Designing an antibody against a VapC family toxin

The target is a bacterial type II toxin-antitoxin system VapC family toxin: MIGLDTNVLVRFLTQDDPAQSRKAAHTIESTATSSGALFLSNIVLCELVWVLEDAYGHTQTDIAEILERVLRTGQFGFEDRAVLWQTLADYQQGKGDFSDYLLGRIAQHAGCSHTVTFDRALKNNRLFKLL

The starting antibody Fv, numbered sequentially along each chain (H: heavy, L: light, target residues unprefixed), is: VH: QVQLVQSGAEVKKPGSSVKVSCKASGYKFIDAITHWVRQAPGQGLEWIGYIILKVDLIEYNQKFKDKATITADESTNTAYMELSSLRSEDTAVYYCARIDRKSAYWGQGTLVTVSS VL: DIQMTQSPSTLSASVGDRVTITCSASSSVSNIHWYQQKPGKAPKLLIYTTSNLQSGVPARFSGSGSGTEFTLTISSLQPDDFATYYCHQMYTVPSTFGQGTKVEVK

The predicted pose of the binder on its target:
Amino acid sequence: MIGLDTNVLVRFLTQDDPAQSRKAAHTIESTATSSGALFLSNIVLCELVWVLEDAYGHTQTDIAEILERVLRTGQFGFEDRAVLWQTLADYQQGKGDFSDYLLGRIAQHAGCSHTVTFDRALKNNRLFKLL
Amino acid sequence: QVQLVQSGAEVKKPGSSVKVSCKASGYKFIDAITHWVRQAPGQGLEWIGYIILKVDLIEYNQKFKDKATITADESTNTAYMELSSLRSEDTAVYYCARIDRKSAYWGQGTLVTVSS
Amino acid sequence: DIQMTQSPSTLSASVGDRVTITCSASSSVSNIHWYQQKPGKAPKLLIYTTSNLQSGVPARFSGSGSGTEFTLTISSLQPDDFATYYCHQMYTVPSTFGQGTKVEVK
Repeated sequence: MIGLDTNVLVRFLTQDDPAQSRKAAHTIESTATSSGALFLSNIVLCELVWVLEDAYGHTQTDIAEILERVLRTGQFGFEDRAVLWQTLADYQQGKGDFSDYLLGRIAQHAGCSHTVTFDRALKNNRLFKLL
Repeated sequence: QVQLVQSGAEVKKPGSSVKVSCKASGYKFIDAITHWVRQAPGQGLEWIGYIILKVDLIEYNQKFKDKATITADESTNTAYMELSSLRSEDTAVYYCARIDRKSAYWGQGTLVTVSS
Repeated sequence: DIQMTQSPSTLSASVGDRVTITCSASSSVSNIHWYQQKPGKAPKLLIYTTSNLQSGVPARFSGSGSGTEFTLTISSLQPDDFATYYCHQMYTVPSTFGQGTKVEVK
């Protein structure tokens, strides 16, 4: 099992150059022959969303589609796949940042009753309480 | 205030190289996406590449992959672009720019003139 | 590569005219930026993310569109608006600009 850095994942998912896209795909395929062999940390996923949003101008809908494909890729392993599916659902239904919904779900799974926030975009999500 | 200040104009001979600097201020340089764009005389804007410092990612337009080298120095908040094997058709104004989903701030441009 | 094609390439107009510039992408993009550039100056952001007016840009500028078709509109052209306009997509690498639309005095 090997970890993927954000720049490797970004190039695999977004590269228009056939040679570089093929190189990234070949590295992934040659290394990963089993389920969960390529580890994507929560930090990498949050950085991926930031890159897609700020560098590539992707919409929330575009990013959610990419994240769904990533989560359905059997070769990828995660810190907690169930938390990420819940986070993706929150992200699709809300106007907040993906990272905010992820921290809310992490806190829930750690036993928190809610997460306090000043961010008005999160006011309608049941995991958060606006201060 | 957000500023990108570029190095001064350069006159170069064919076959030489040039390194253009872009000093950033007024924002967290590590959190920015720094683009390089050229504009030949009387022509439109042409994207060269960018550096995304936060994730250590550099991407190039394939047209410039063997021409341009993009680097940055976080300690001085300065991005660089080096052009190699200069030819007359490389004569252009070269811009650095901080461009993201909600904003764009451009340097003043650096004229690189390649003539014998 | 996603090609951005602007129409028209040059537009002659008078002060007070409604000006419409279109930008067509060769495949779907999420959003575009619009820039204004005057001779000897760096480009200036007018519209970010298709339809959002940058701070300090006059309300006569507006942007719209989605997918492959995008529009910049100047509702009543002013003397300061004679310039070249560029659309810009960042959806893929390479990022690409339209070829430009020069708006000039009729």

All structures and outcomes here are computed predictions, and none has been checked by experiment.

Design 1 combines H:R101G with L:S30T and is predicted to bind far worse than the starting antibody. Originally, H:R101 forms salt bridges with E53 and D54, and L:S30 hydrogen-bonds to D62. Glycine cannot pair with those acids, which may matter, but the variant has no reliable placement and the two effects cannot be separated.

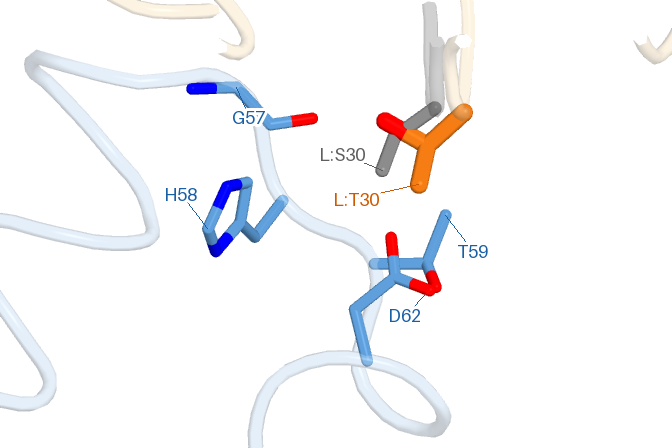
L:S30T near G57, H58, T59 and D62, overlaid on the earlier pose, with the old side chain gray, the new one orange and target residues blue. The close-ups each come from a single predicted structure, whose polar contacts are dashed; the text follows the consensus of the predictions, so the two can differ.

Design 2 pairs L:Y91F with L:P94G, and affinity is expected to fall sharply. In the running best, L:Y91 rests against H58 and shares a backbone hydrogen bond with Y56, while L:P94 grazes D16. The variant's binding geometry is uncertain. Losing the tyrosine hydroxyl, loosening the loop with glycine, or both could be responsible.

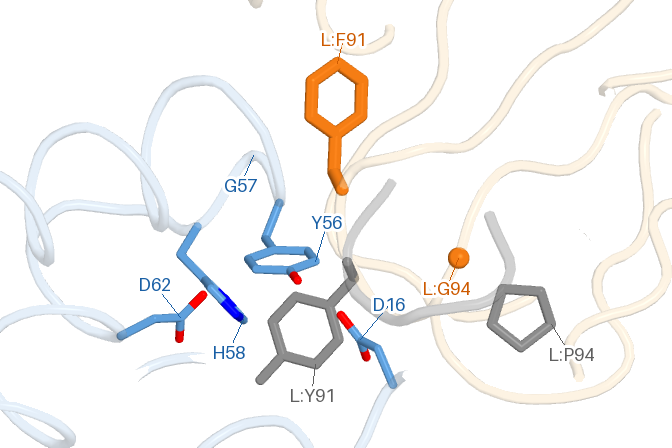
L:Y91F and L:P94G with D16, Y56, G57, H58 and D62.

Design 3, L:T92S, leaves predicted affinity about the same. Threonine only brushes Y56, and serine brushes Y56 and D16, so the missing methyl group seems to contribute little. The starting antibody remains the running best.

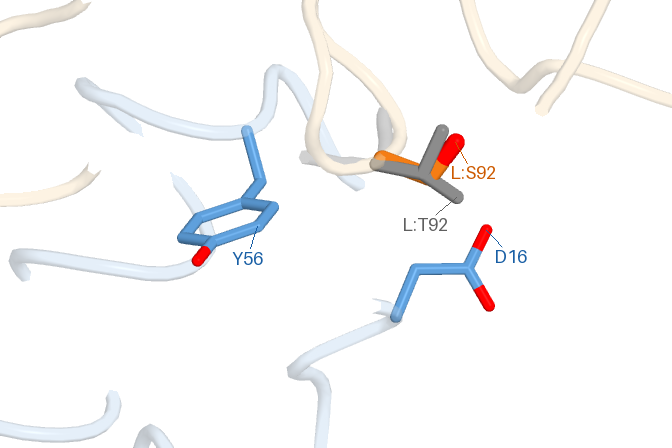
L:T92S beside D16 and Y56.

In design 4, H:I33D is expected to reduce affinity greatly. The isoleucine, in CDR-H1, lies against W50, D54 and A55, whereas the aspartate variant cannot be positioned with confidence. Aspartate probably both removes a hydrophobic contact and brings a negative charge close to D54.

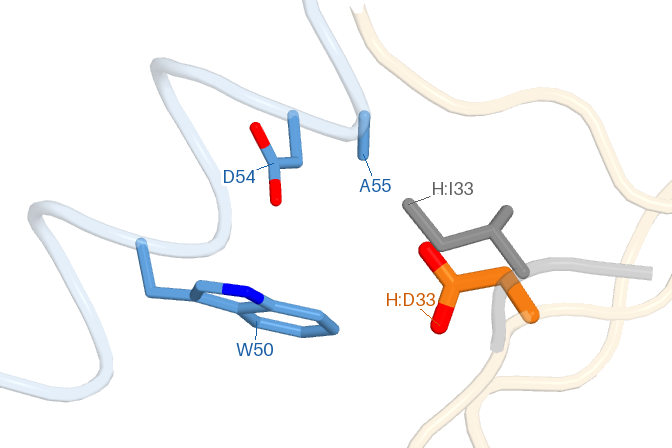
H:I33D overlaid on the earlier pose, with W50, D54 and A55.

Design 5 carries H:K54L and L:Y91M and is predicted to bind much worse. The substitutions replace the lysine lying against W50 and the aromatic ring next to H58. No dependable model of the complex emerges, and either change could account for the loss.

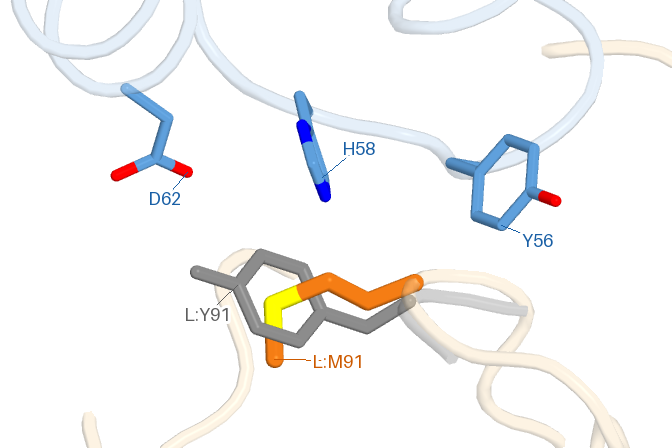
L:Y91M overlaid on the earlier pose, with Y56, H58 and D62.

Design 6 introduces H:R101K, with no appreciable change in expected affinity. Lysine keeps the salt bridge to E53 and the backbone hydrogen bond with D54, although the salt bridge to D54 disappears. Either long, positive side chain appears adequate at this CDR-H3 position. The running best retains arginine.

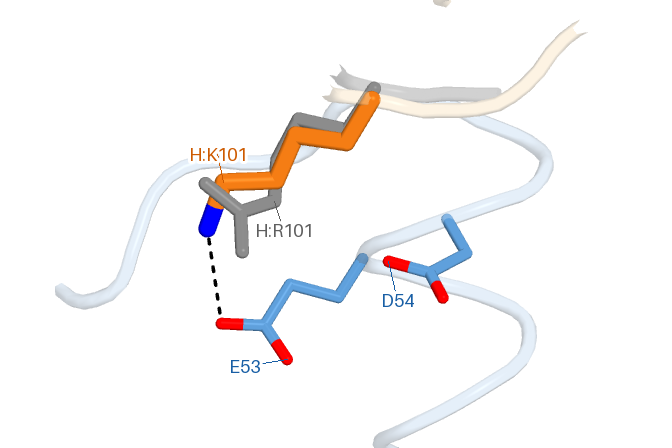
H:R101K facing E53 and D54.

With H:L57K, design 7 is predicted to bind far worse. The leucine, in CDR-H2, nestles against N7, V10 and R11. The lysine variant has no trustworthy binding mode, plausibly because it puts a positive charge beside R11 and the nonpolar V10.

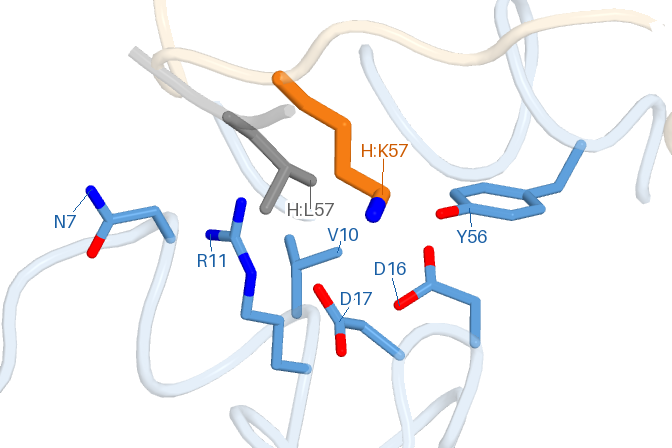
H:L57K among N7, V10, R11, D16, D17 and Y56.

Design 8, H:V55I, is expected to enhance affinity. Like valine, isoleucine contacts T6, E47 and V51 and hydrogen-bonds to N7 through its backbone. The unchanged partners do not explain the gain, though the extra carbon may fill the space more closely. This design becomes the running best.

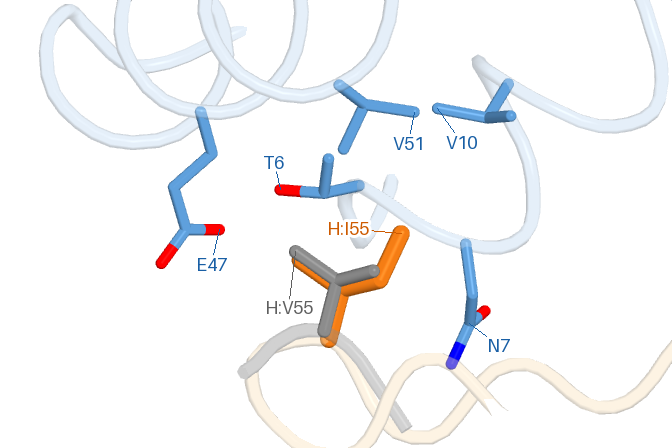
H:V55I with T6, N7, V10, E47 and V51.

Design 9 adds H:K54N, and a large drop in affinity is predicted. The lysine's contact with W50 gives way to a complex that cannot be modelled reliably. Lysine can lay its long chain and positive charge against a tryptophan ring, which the short, neutral asparagine probably cannot replace. The earlier H:K54L variant is consistent with a need for lysine, but it carries a second substitution.

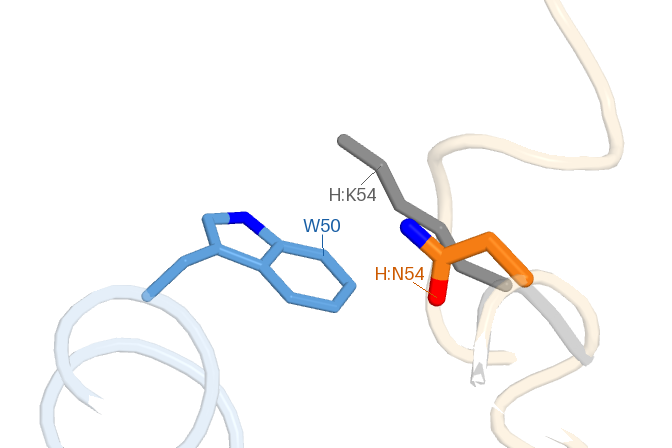
H:K54N next to W50.

Design 10, with H:L57M, is predicted to bind better. Methionine touches the same N7, V10 and R11 as leucine, so any advantage may lie in its flexible fit. Elsewhere, H:Y50 gains contact with A55, H:R101 loses its backbone hydrogen bond with D54, and H:D100 now lies close to the like charge of D54. The substitution joins H:V55I in the running best.

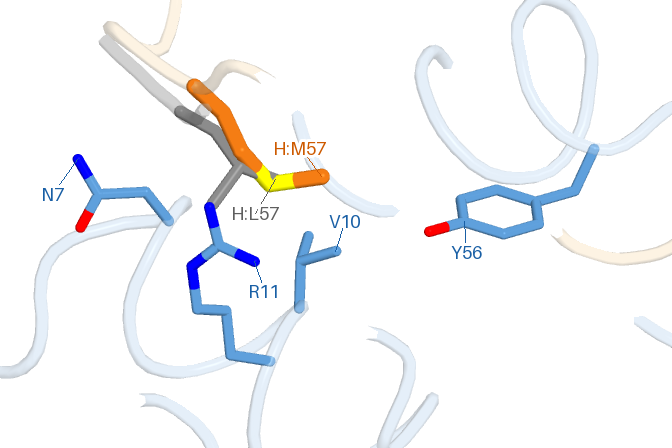
H:L57M with N7, V10, R11 and Y56.

Design 11 combines H:E59S with H:D100K and is expected to enhance affinity. H:E59 forms a salt bridge with R11 but sits near the negative D16, whereas serine hydrogen-bonds to both. At H:100, lysine keeps the contact with D54 without the like-charge pairing. H:Q62 also reaches P18, and H:R101 gains contact with G57 and a backbone hydrogen bond to D54, while H:I55 loses V51. Relief of repulsion is a likely explanation, though this comparison cannot divide the credit. Both substitutions are carried forward.

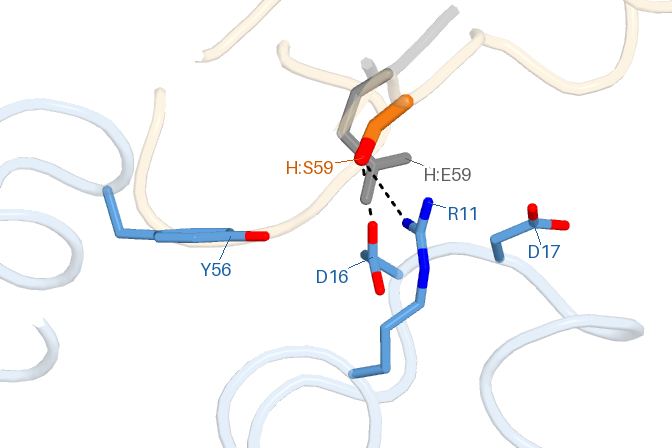
H:E59S with R11, D16, D17 and Y56.

Design 12 makes the reversion H:M57L and is predicted to bind about as well as the running best. Leucine again meets N7, V10 and R11, and neighbouring residues pick up contacts with V51, Y56 and D16. Methionine stays, but its earlier advantage seems to depend on the surrounding sequence.

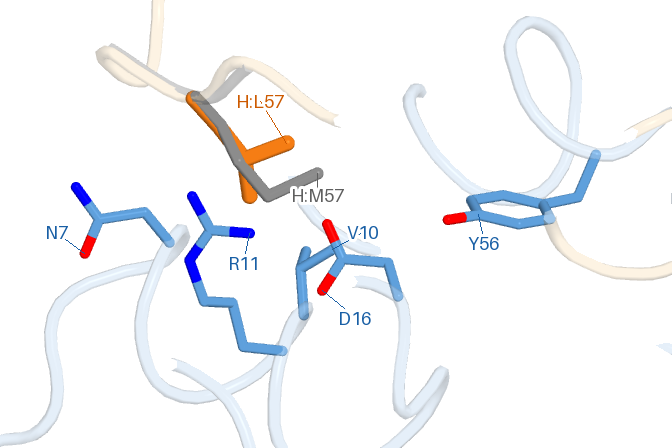
H:M57L with N7, V10, R11, D16 and Y56.

In design 13, H:K100N and L:N31S together leave expected affinity essentially unchanged. H:N100 still touches D54, and L:S31 preserves the hydrogen bond to the G57 backbone. Elsewhere, hydrogen bonds to Y56, D16 and D54 are lost as contacts with V51 and H58 appear. A positive charge at H:100 therefore seems dispensable. Neither substitution is kept.

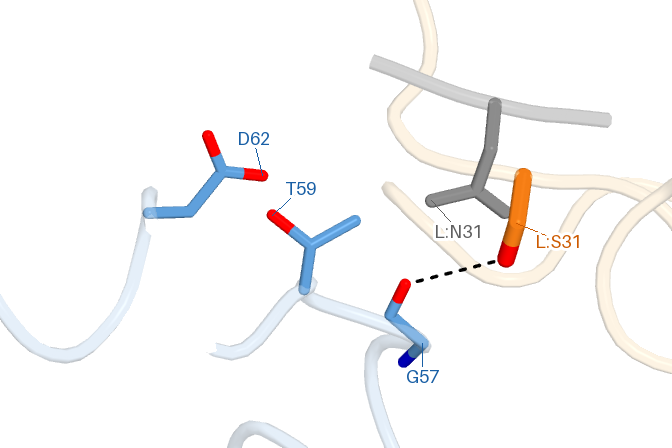
L:N31S near G57, T59 and D62.

Design 14 pairs H:S59E with L:N31S and is predicted to bind worse. Glutamate restores the salt bridge to R11 but lies near both D16 and D17, while L:S31 still bonds to G57. The H:Y50 hydrogen bond to Y56 is lost, as are contacts with P18 and between H:R101 and G57, although H:I55 regains V51. Since L:N31S is tolerated in design 13, repulsion at H:59 is the likelier cause. The running best is unchanged.

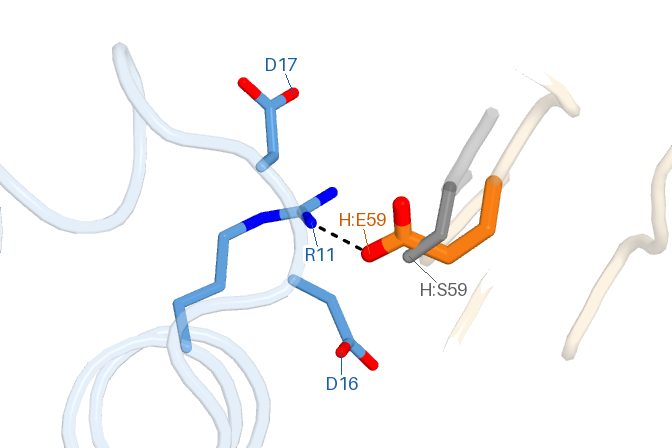
H:S59E with R11, D16 and D17.

The best overall is design 11, which carries H:V55I, H:L57M, H:E59S and H:D100K. It has a confidently modelled interface and is predicted to bind far better than the starting antibody. Its sequence is: VH: QVQLVQSGAEVKKPGSSVKVSCKASGYKFIDAITHWVRQAPGQGLEWIGYIILKIDMISYNQKFKDKATITADESTNTAYMELSSLRSEDTAVYYCARIKRKSAYWGQGTLVTVSS VL: DIQMTQSPSTLSASVGDRVTITCSASSSVSNIHWYQQKPGKAPKLLIYTTSNLQSGVPARFSGSGSGTEFTLTISSLQPDDFATYYCHQMYTVPSTFGQGTKVEVK

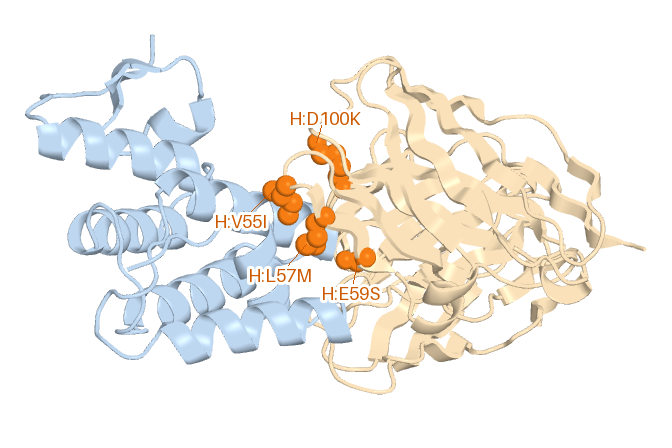
The final complex, with the target pale blue, the antibody pale orange and side chains that differ from the start as orange spheres.

For this target, the predictions favor hydrophobic side chains at three heavy-chain positions: isoleucine at H:33 against W50 and A55, isoleucine at H:55 against T6, N7 and E47, and methionine or leucine at H:57 against V10 and R11. They also favor lysine at H:54 beside W50, arginine or lysine at H:101 opposite E53, and a small, neutral hydrogen-bonding residue at H:59 to bridge R11 and D16. In the light chain, L:S30 and L:N31 supply hydrogen bonds to D62 and G57. L:Y91, against H58, is prudent to keep, though it is never changed alone.

The predictions argue against aspartate at H:33, asparagine at H:54 and lysine at H:57. More tentatively, they disfavor acids at H:59 and H:100, which face the target's own aspartates. Even a salt bridge to R11 appears not to repay placing a negative charge beside D16 and D17.